The target was the ATP-binding protein of a metal ABC transporter from Chloroflexota. Its site combined hydrophobic side chains on helices and loops with acidic residues and several arginines.

Target sequence: MEPTVTADHSLEHGHGPHGPAGHADPSHQHDDASADEGGHVPARARIAPGRAPGPLALEVTGLWAGYPGRPPAIEDVSFVVPEGEMVGLVGPNGAGKSTLFKSILGMLRPLRGDVRVFGRRVSETRRDIAYTPQAEEVDWDFPVSVMDVVLMGRWNGLRLFRRWSRRDRELAHEALDRVQMADLSGRQVGELSGGQRRRVLIARSIAREARLLLLDEPFAGLDASVEHDLLRILDDLTHDGCSILLATHDLSCVATACDGACCLNRRVQGYGAPSDVLTEEVLSRTFDRHLIAVGDGAVVFEGSNTAHRHGMDHGAN

Starting minibinder, 67 residues: MKKKKKKVEFEIKIGGYDFKFSFELDIDDEIYNKEKIIEKMAKKYKEQNGDEDAEIFHKLLKLMLLY

Here is the predicted structure of the unmutated complex.
Amino acid sequence: MEPTVTADHSLEHGHGPHGPAGHADPSHQHDDASADEGGHVPARARIAPGRAPGPLALEVTGLWAGYPGRPPAIEDVSFVVPEGEMVGLVGPNGAGKSTLFKSILGMLRPLRGDVRVFGRRVSETRRDIAYTPQAEEVDWDFPVSVMDVVLMGRWNGLRLFRRWSRRDRELAHEALDRVQMADLSGRQVGELSGGQRRRVLIARSIAREARLLLLDEPFAGLDASVEHDLLRILDDLTHDGCSILLATHDLSCVATACDGACCLNRRVQGYGAPSDVLTEEVLSRTFDRHLIAVGDGAVVFEGSNTAHRHGMDHGAN
Amino acid sequence: MKKKKKKVEFEIKIGGYDFKFSFELDIDDEIYNKEKIIEKMAKKYKEQNGDEDAEIFHKLLKLMLLY
Repeated sequence: MEPTVTADHSLEHGHGPHGPAGHADPSHQHDDASADEGGHVPARARIAPGRAPGPLALEVTGLWAGYPGRPPAIEDVSFVVPEGEMVGLVGPNGAGKSTLFKSILGMLRPLRGDVRVFGRRVSETRRDIAYTPQAEEVDWDFPVSVMDVVLMGRWNGLRLFRRWSRRDRELAHEALDRVQMADLSGRQVGELSGGQRRRVLIARSIAREARLLLLDEPFAGLDASVEHDLLRILDDLTHDGCSILLATHDLSCVATACDGACCLNRRVQGYGAPSDVLTEEVLSRTFDRHLIAVGDGAVVFEGSNTAHRHGMDHGAN
Repeated sequence: MKKKKKKVEFEIKIGGYDFKFSFELDIDDEIYNKEKIIEKMAKKYKEQNGDEDAEIFHKLLKLMLLY
């Protein structure tokens, strides 16, 4: 049942001559594009003939997905997350963000299209991916410590597992240091603040040694100072080579902290650098309502923030 | 040729609980059937150990395997 991978790597994965071929490389790289493109332009890989510079952590191509008995929740979705970058996935409730995450996690078989993580099929990459759900979806009334939760990142699926090794404990401790929670390692998770809970979930992902993080509304319900602290932790992770797909409806966060943006409402409405994508036109299609530009690069929805109207009720209630 | 099966052994001490459990799993289920596997494990645990702590074990499995 194994697909004999027929040179799928020889396709567009070769990002120019430096692909996996690994030939002669040391000193001269004609391809200086990484300096110019790394900051802004994952979107051009979807639309433009030149692919994004450098290797990709996530590549979603023509993806259709949904649950039996319903219309597809997402249709023809294409975008990428370059290695070491953070891409914001923007859209209303019901836009298909959860379906997209489940497809990337291999929990939902695509109807069409393909998902590659570090150039490999989803079934081969589960160890490389960590998923952090919305903190409100986790039952925190749970008689376990912070360290216990972080150590769970070291569980290797349903394989034989008897005890946490010394290495597992070292990685969990290092992960807690990264999120500034080491002094709370013995604390019961039910006693944590909302911001501390998010830090613990991030630490679990670090302890897993995941290379791609899928974060679902990680800042929801937090005040601005806590959000800022979490963003710095995420930024540090990307500088260390971690790649992040961040689902949010917070446009300010995406505009200021993400390297790319993918606006989703069943279909991709826009994908690229945040300044190119977070426009009145794209956001109106994404949120199904009229927007008004306010100053350079800023937009708001027309009227007094009426997100509760039926026009915003595309969440498929 | 038989389907491949993997014995899953689980022993962990958390929050004053000592969960010991073993379960045979069809290897093909591991990829797309995590939620079903979790439900099977929770049911099997309850059968082996009774209702005491069964809800806590089920929550633990969800936390460890879905997230």

The effect of each change was inferred from the interface score of a structure prediction model, so structures and outcomes alike were computed, not measured. All changes were in the binder, and each trial was built on and compared with the best design so far, the parent.

Trial 1, K7P+F21L, was superior by the score and became the parent. Neither strand position held a steady target contact before or after, so local contacts did not explain the gain. Elsewhere, binder I14 and Y32 gained packing on target M152 and L108 respectively, and the backbone of binder G15 hydrogen-bonded to target D148.

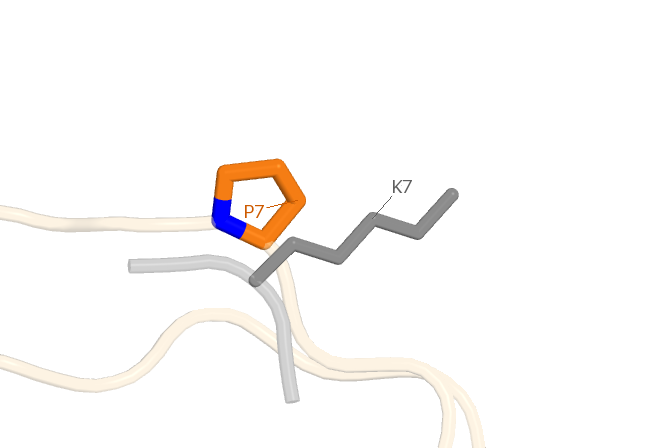
K7P with the old binder overlaid on the new pose, old side chain gray and new orange; target residues, blue in close-ups, are too distant to appear. The close-ups each come from a single predicted structure, whose polar contacts are dashed; the text counts only contacts that most of the models share.

Trial 2, Q48E+L60V+M64L, was also superior and was kept. On binder helix 3, V60 retained target M152 and added F142, while L64 lay against target M152 and W155 as methionine had. Position 48 stayed off the interface. Branched aliphatic side chains may have fitted this hydrophobic patch well, though no change was tested alone.

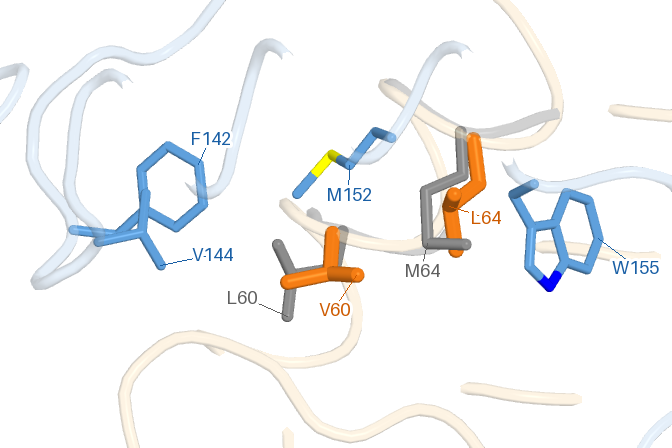
M64L and L60V beside target F142, V144, M152 and W155.

In trial 3, E11I+E35V+L66S was far inferior by the score. In the parent, E11 had packed against target F161, E35 had formed a salt bridge with target K102, and L66 had grazed target M107 and Y131. The variant could not be placed reliably, leaving the cause unresolved.

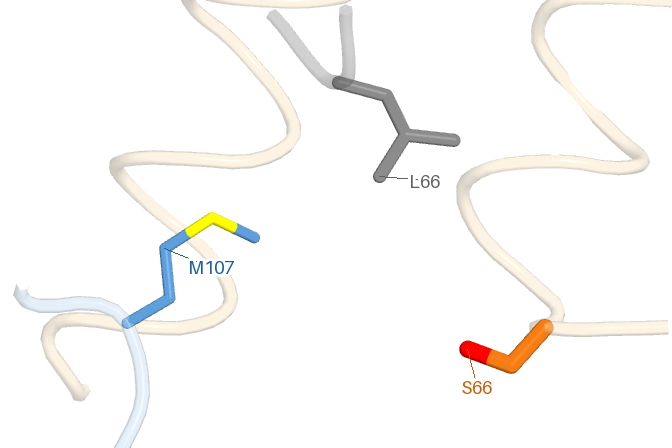
L66S near target M107, with the variant overlaid on the parent's pose.

Trial 4, E30I+L65F+Y67F, proved inferior. The binder's terminal tyrosine had hydrogen-bonded to the backbone of target E137 and, through its own backbone, to target R204. Phenylalanine made neither bond and moved to target L105, R126 and R208, suggesting that the hydroxyl had positioned the tail. Binder positions 30 and 65 also lost touch with target L158.

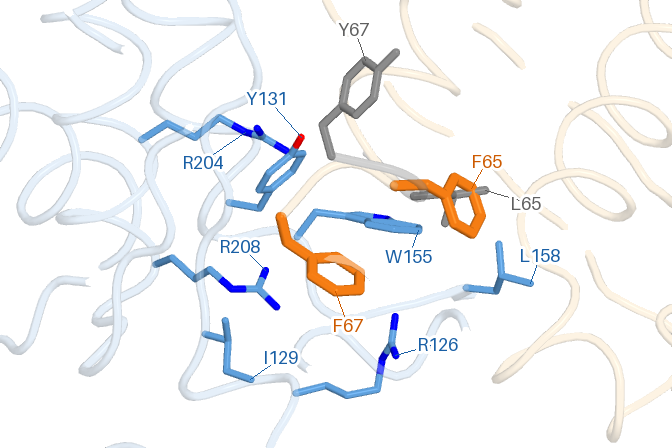
Y67F and L65F near target R126, W155, L158 and R208, with the old binder overlaid on the new pose.

I14N+G15Q, trial 5, was far inferior. At the end of binder strand 1, asparagine kept target D148 but lost the packing on M152. In the adjoining loop, glutamine lacked glycine's backbone hydrogen bond to target D148. Either the lost hydrophobic contact or a disturbed turn could have been responsible.

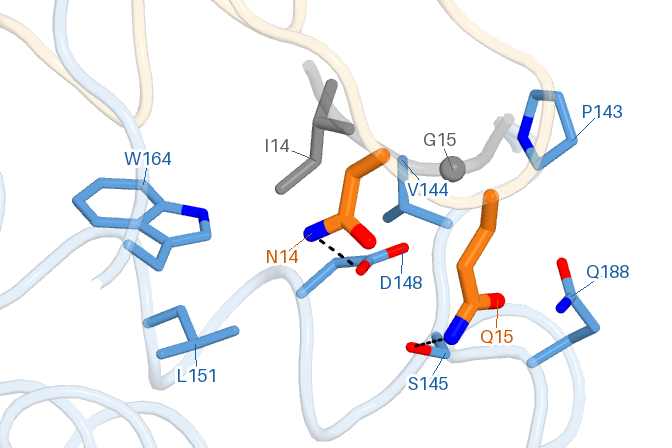
I14N and G15Q among target V144, D148, W164 and Q188.

Trial 6, I12L+Y17F, was about level with the parent and was not kept. Binder L12 held target W164 and added W155, while F17 rested on target P143 as tyrosine had. The hydroxyl at this strand 2 position appeared dispensable.

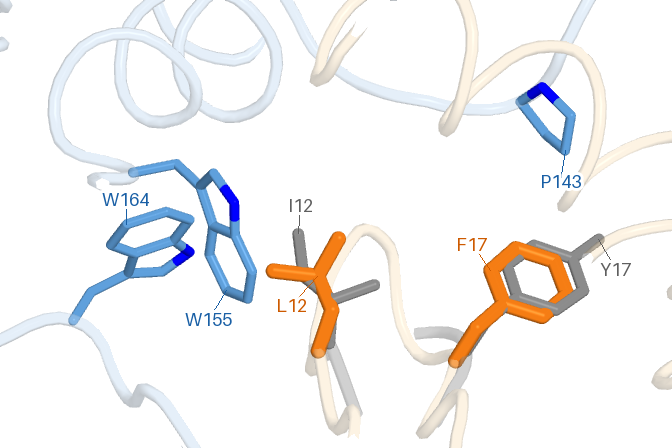
I12L and Y17F with target P143, W155 and W164.

By the score, I14H+K59Q in trial 7 was far inferior. Binder H14 kept its packing partners and added hydrogen bonds to target W164 and the D148 backbone, but neighboring binder G15 lost its bond to D148. On helix 3, glutamine gave up lysine's salt bridge to target D139 and its hydrogen bond to the D141 backbone. The new bonds apparently did not compensate.

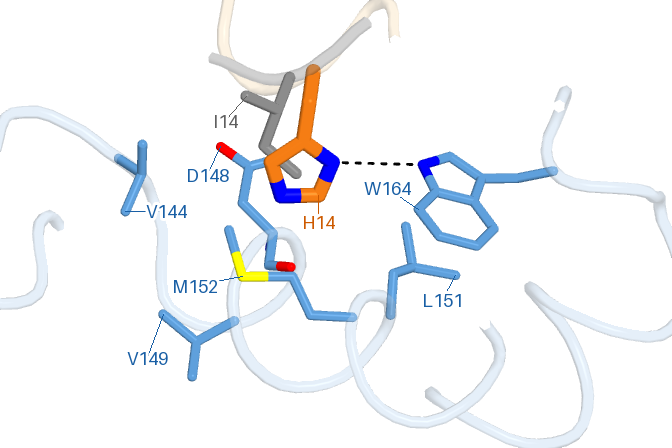
I14H surrounded by target D148, M152 and W164.

Trial 8, F10M+Y32W+L63W, roughly tied, so the parent stayed. Binder W63 reached further than leucine, adding target W140, V149 and L201 among others, and W32 kept tyrosine's partners. However, M10 lost phenylalanine's packing on target W155 and L158. Gains and losses may have cancelled.

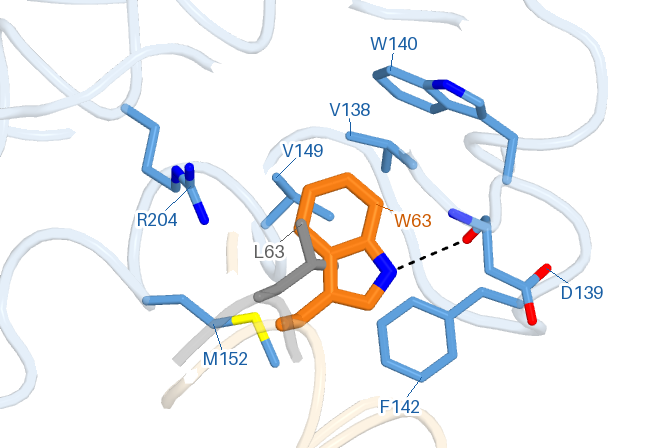
L63W amid target V138, W140, F142, V149 and M152.

Y32N+L63A made trial 9 far inferior to the parent. On binder helix 1, tyrosine had covered the target loop from G106 to R109, which asparagine only brushed. Alanine kept target M152 but no longer reached V138 or F142. Both changes removed nonpolar surface, a plausible reason for the drop.

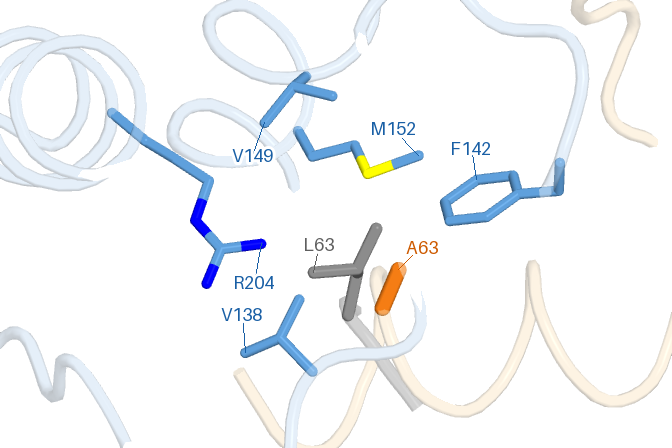
L63A facing target V138, F142, M152 and R204.

Trial 10, Y17W+K59Q, was inferior by the score. Despite its size, tryptophan made less contact with target P143 than tyrosine had. Binder Q59 still lay against target D139 and F142, but again lacked the salt bridge and the bond to the D141 backbone, suggesting that this acidic loop preferred a positive partner.

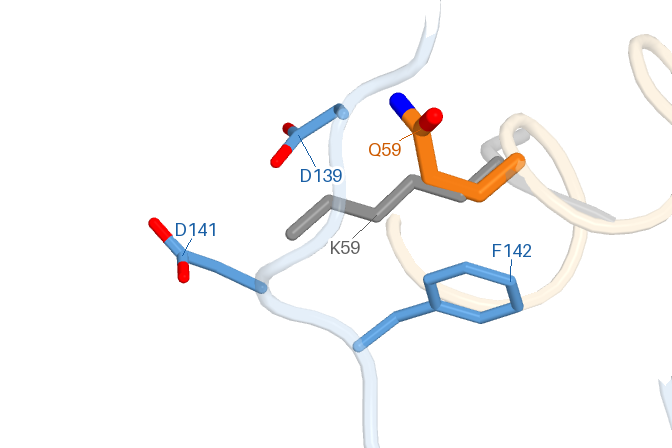
K59Q beside target D139, D141 and F142.

In trial 11, E9N+I31Q left the score essentially unchanged and was not adopted. Both binder positions only skimmed the target before and after, 9 near target R159 and L160, and 31 near G106 and M107. Such peripheral contacts probably contributed little.

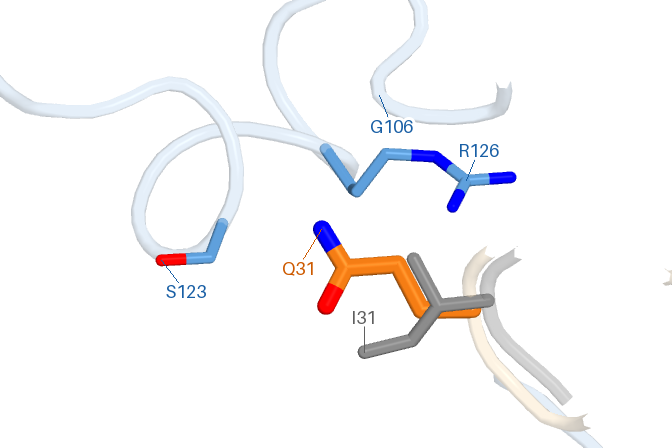
I31Q near target G106, S123 and R126.

Trial 12, K59H+Y67T, came out inferior. Histidine, usually uncharged, hydrogen-bonded to target D139 without replacing the salt bridge. Threonine found hydrogen bonds to target Y131 and R204, but lost tyrosine's packing on V138 and its bond to the E137 backbone. Charge, reach or both may have been missed.

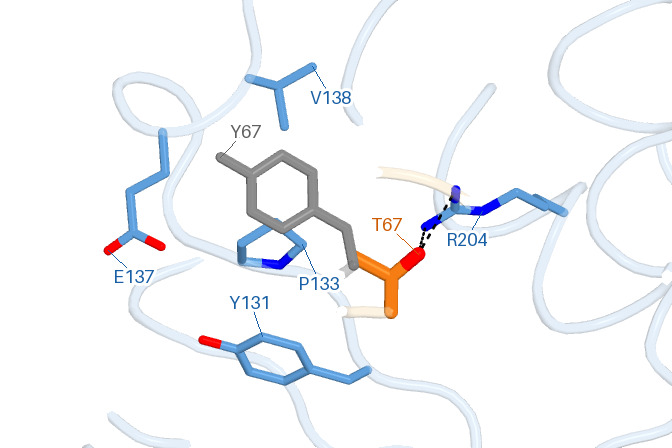
Y67T with target Y131, P133, E137, V138 and R204.

For F10V+G15Y+V60I, trial 13, the score was far inferior, and no dependable pose emerged. Valine might have been too short to replace binder F10 on target W155 and L158, or tyrosine might have crowded the loop at target D148. An effect of V60I could not be excluded.

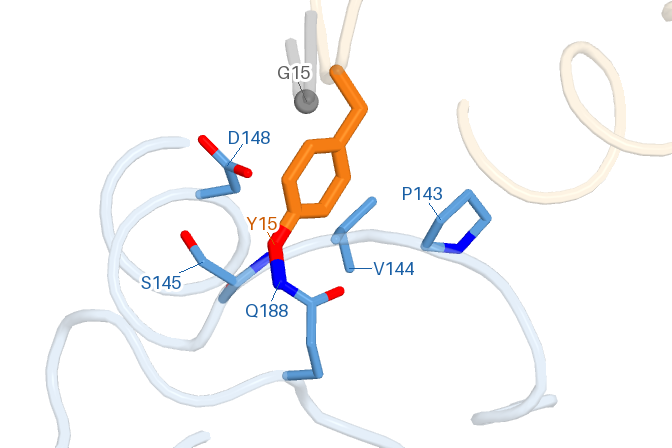
G15Y near target P143, S145, D148 and Q188.

Trial 14, E35G+L64V, was inferior. Glycine removed the salt bridge from binder helix 2 to target K102, while valine still touched target M152 and W155. Both replacements also favor helices less than the originals, which may have added to the cost.

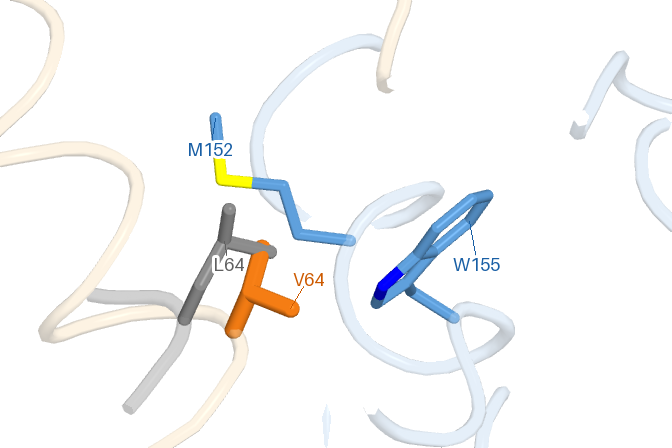
L64V against target M152 and W155.

With I37V+L63M, trial 15 was superior by the score and supplied a new parent. Binder M63 kept target M152 and the backbone hydrogen bond to R204, but lost V138 and F142 in this model. Binder V37 lightly touched target L158, and binder E30 gained a salt bridge to target R159. That bridge may have helped, since the changed residues' own contacts offered little explanation.

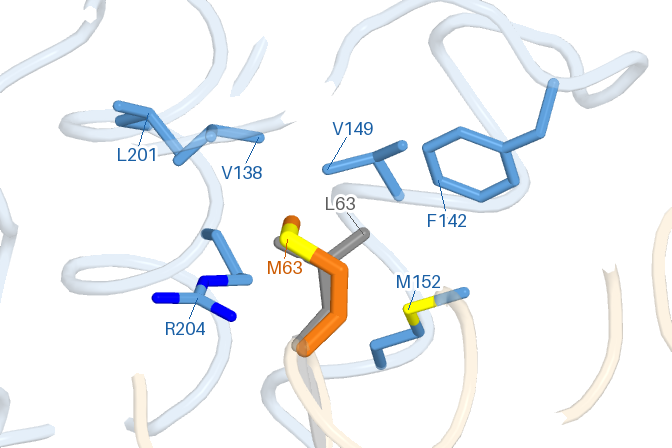
L63M among target V138, F142, M152 and R204.

Trial 16, K13E+I31Q, was superior and was carried forward. Lysine on binder strand 1 had sat close to the like charge of target R163. Glutamate removed that pairing, and its backbone hydrogen-bonded to target W164, while binder Q31 bonded to the backbone of target G106. Since I31Q had made little difference alongside E9N, charge reversal seemed the likelier contributor, but it was not isolated.

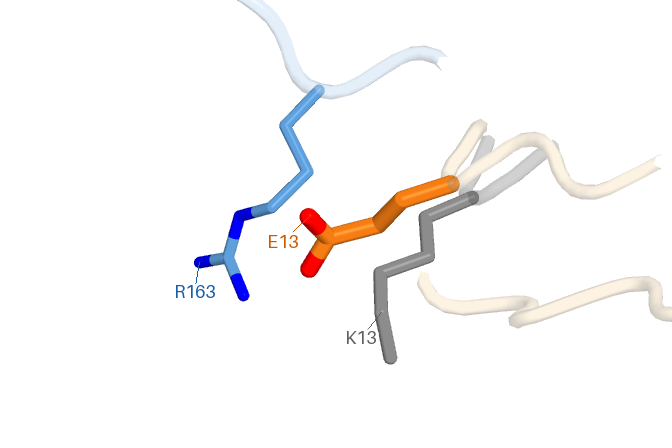
K13E next to target R163.

M63E+L66E in trial 17 was far inferior by the score. Binder E63 formed a salt bridge with target R204, but lost methionine's contact with V138, present in this parent, and its backbone bond to R204. It also placed a charge against target F142 and M152, where shedding water would probably be costly. Binder position 66 remained peripheral, and binder Y67 lost its bond to target E137.

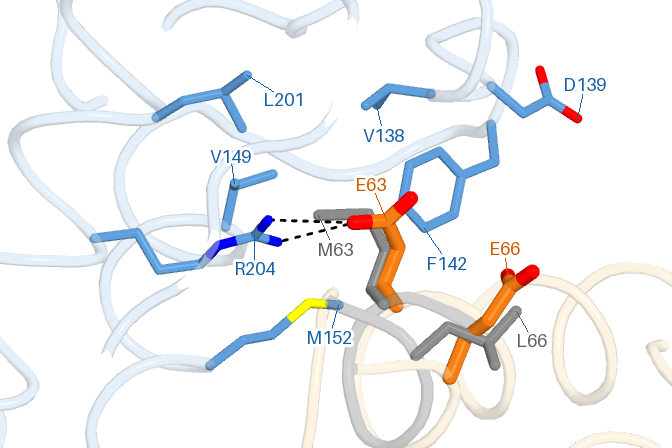
M63E and L66E with target V138, F142, M152 and R204.

The best design was that of trial 16, carrying K7P+K13E+F21L+I31Q+I37V+Q48E+L60V+L63M+M64L. It was far superior to the start by the score, with a confidently predicted interface.

Final sequence: MKKKKKPVEFEIEIGGYDFKLSFELDIDDEQYNKEKVIEKMAKKYKEENGDEDAEIFHKVLKMLLLY

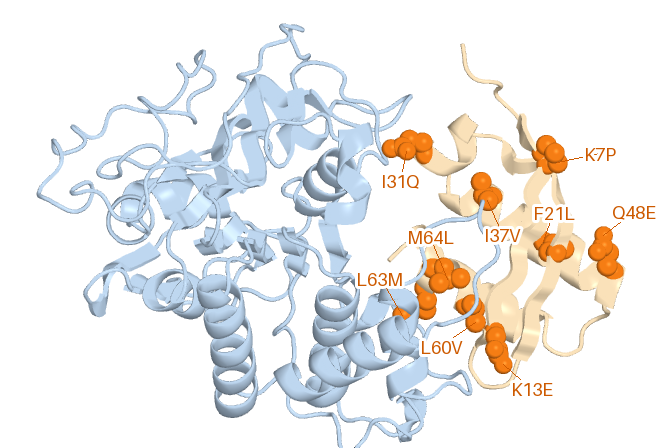
The final complex, with the target pale blue, the binder pale orange and side chains that differ from the start as orange spheres.

For this target, the predictions favored a hydrophobic center, with binder I14, V60, M63 and L64 around target M152, and binder F10 and L65 on target W155 and L158. Position 63 accepted several large nonpolar side chains, and position 32 suited an aromatic ring. Around that center they favored glycine at 15, lysine at 59 for target D139, tyrosine at 67 for the target E137 backbone, and glutamates at 13 and 30 near the target's arginine-rich loop. Changes always came in groups, so individual preferences remained inferences. On that evidence, the things to avoid were polar residues at 14, bulk at 15, a small polar residue at 32, alanine or glutamate at 63, loss of the charge at 35 or 59, and removal of the terminal tyrosine.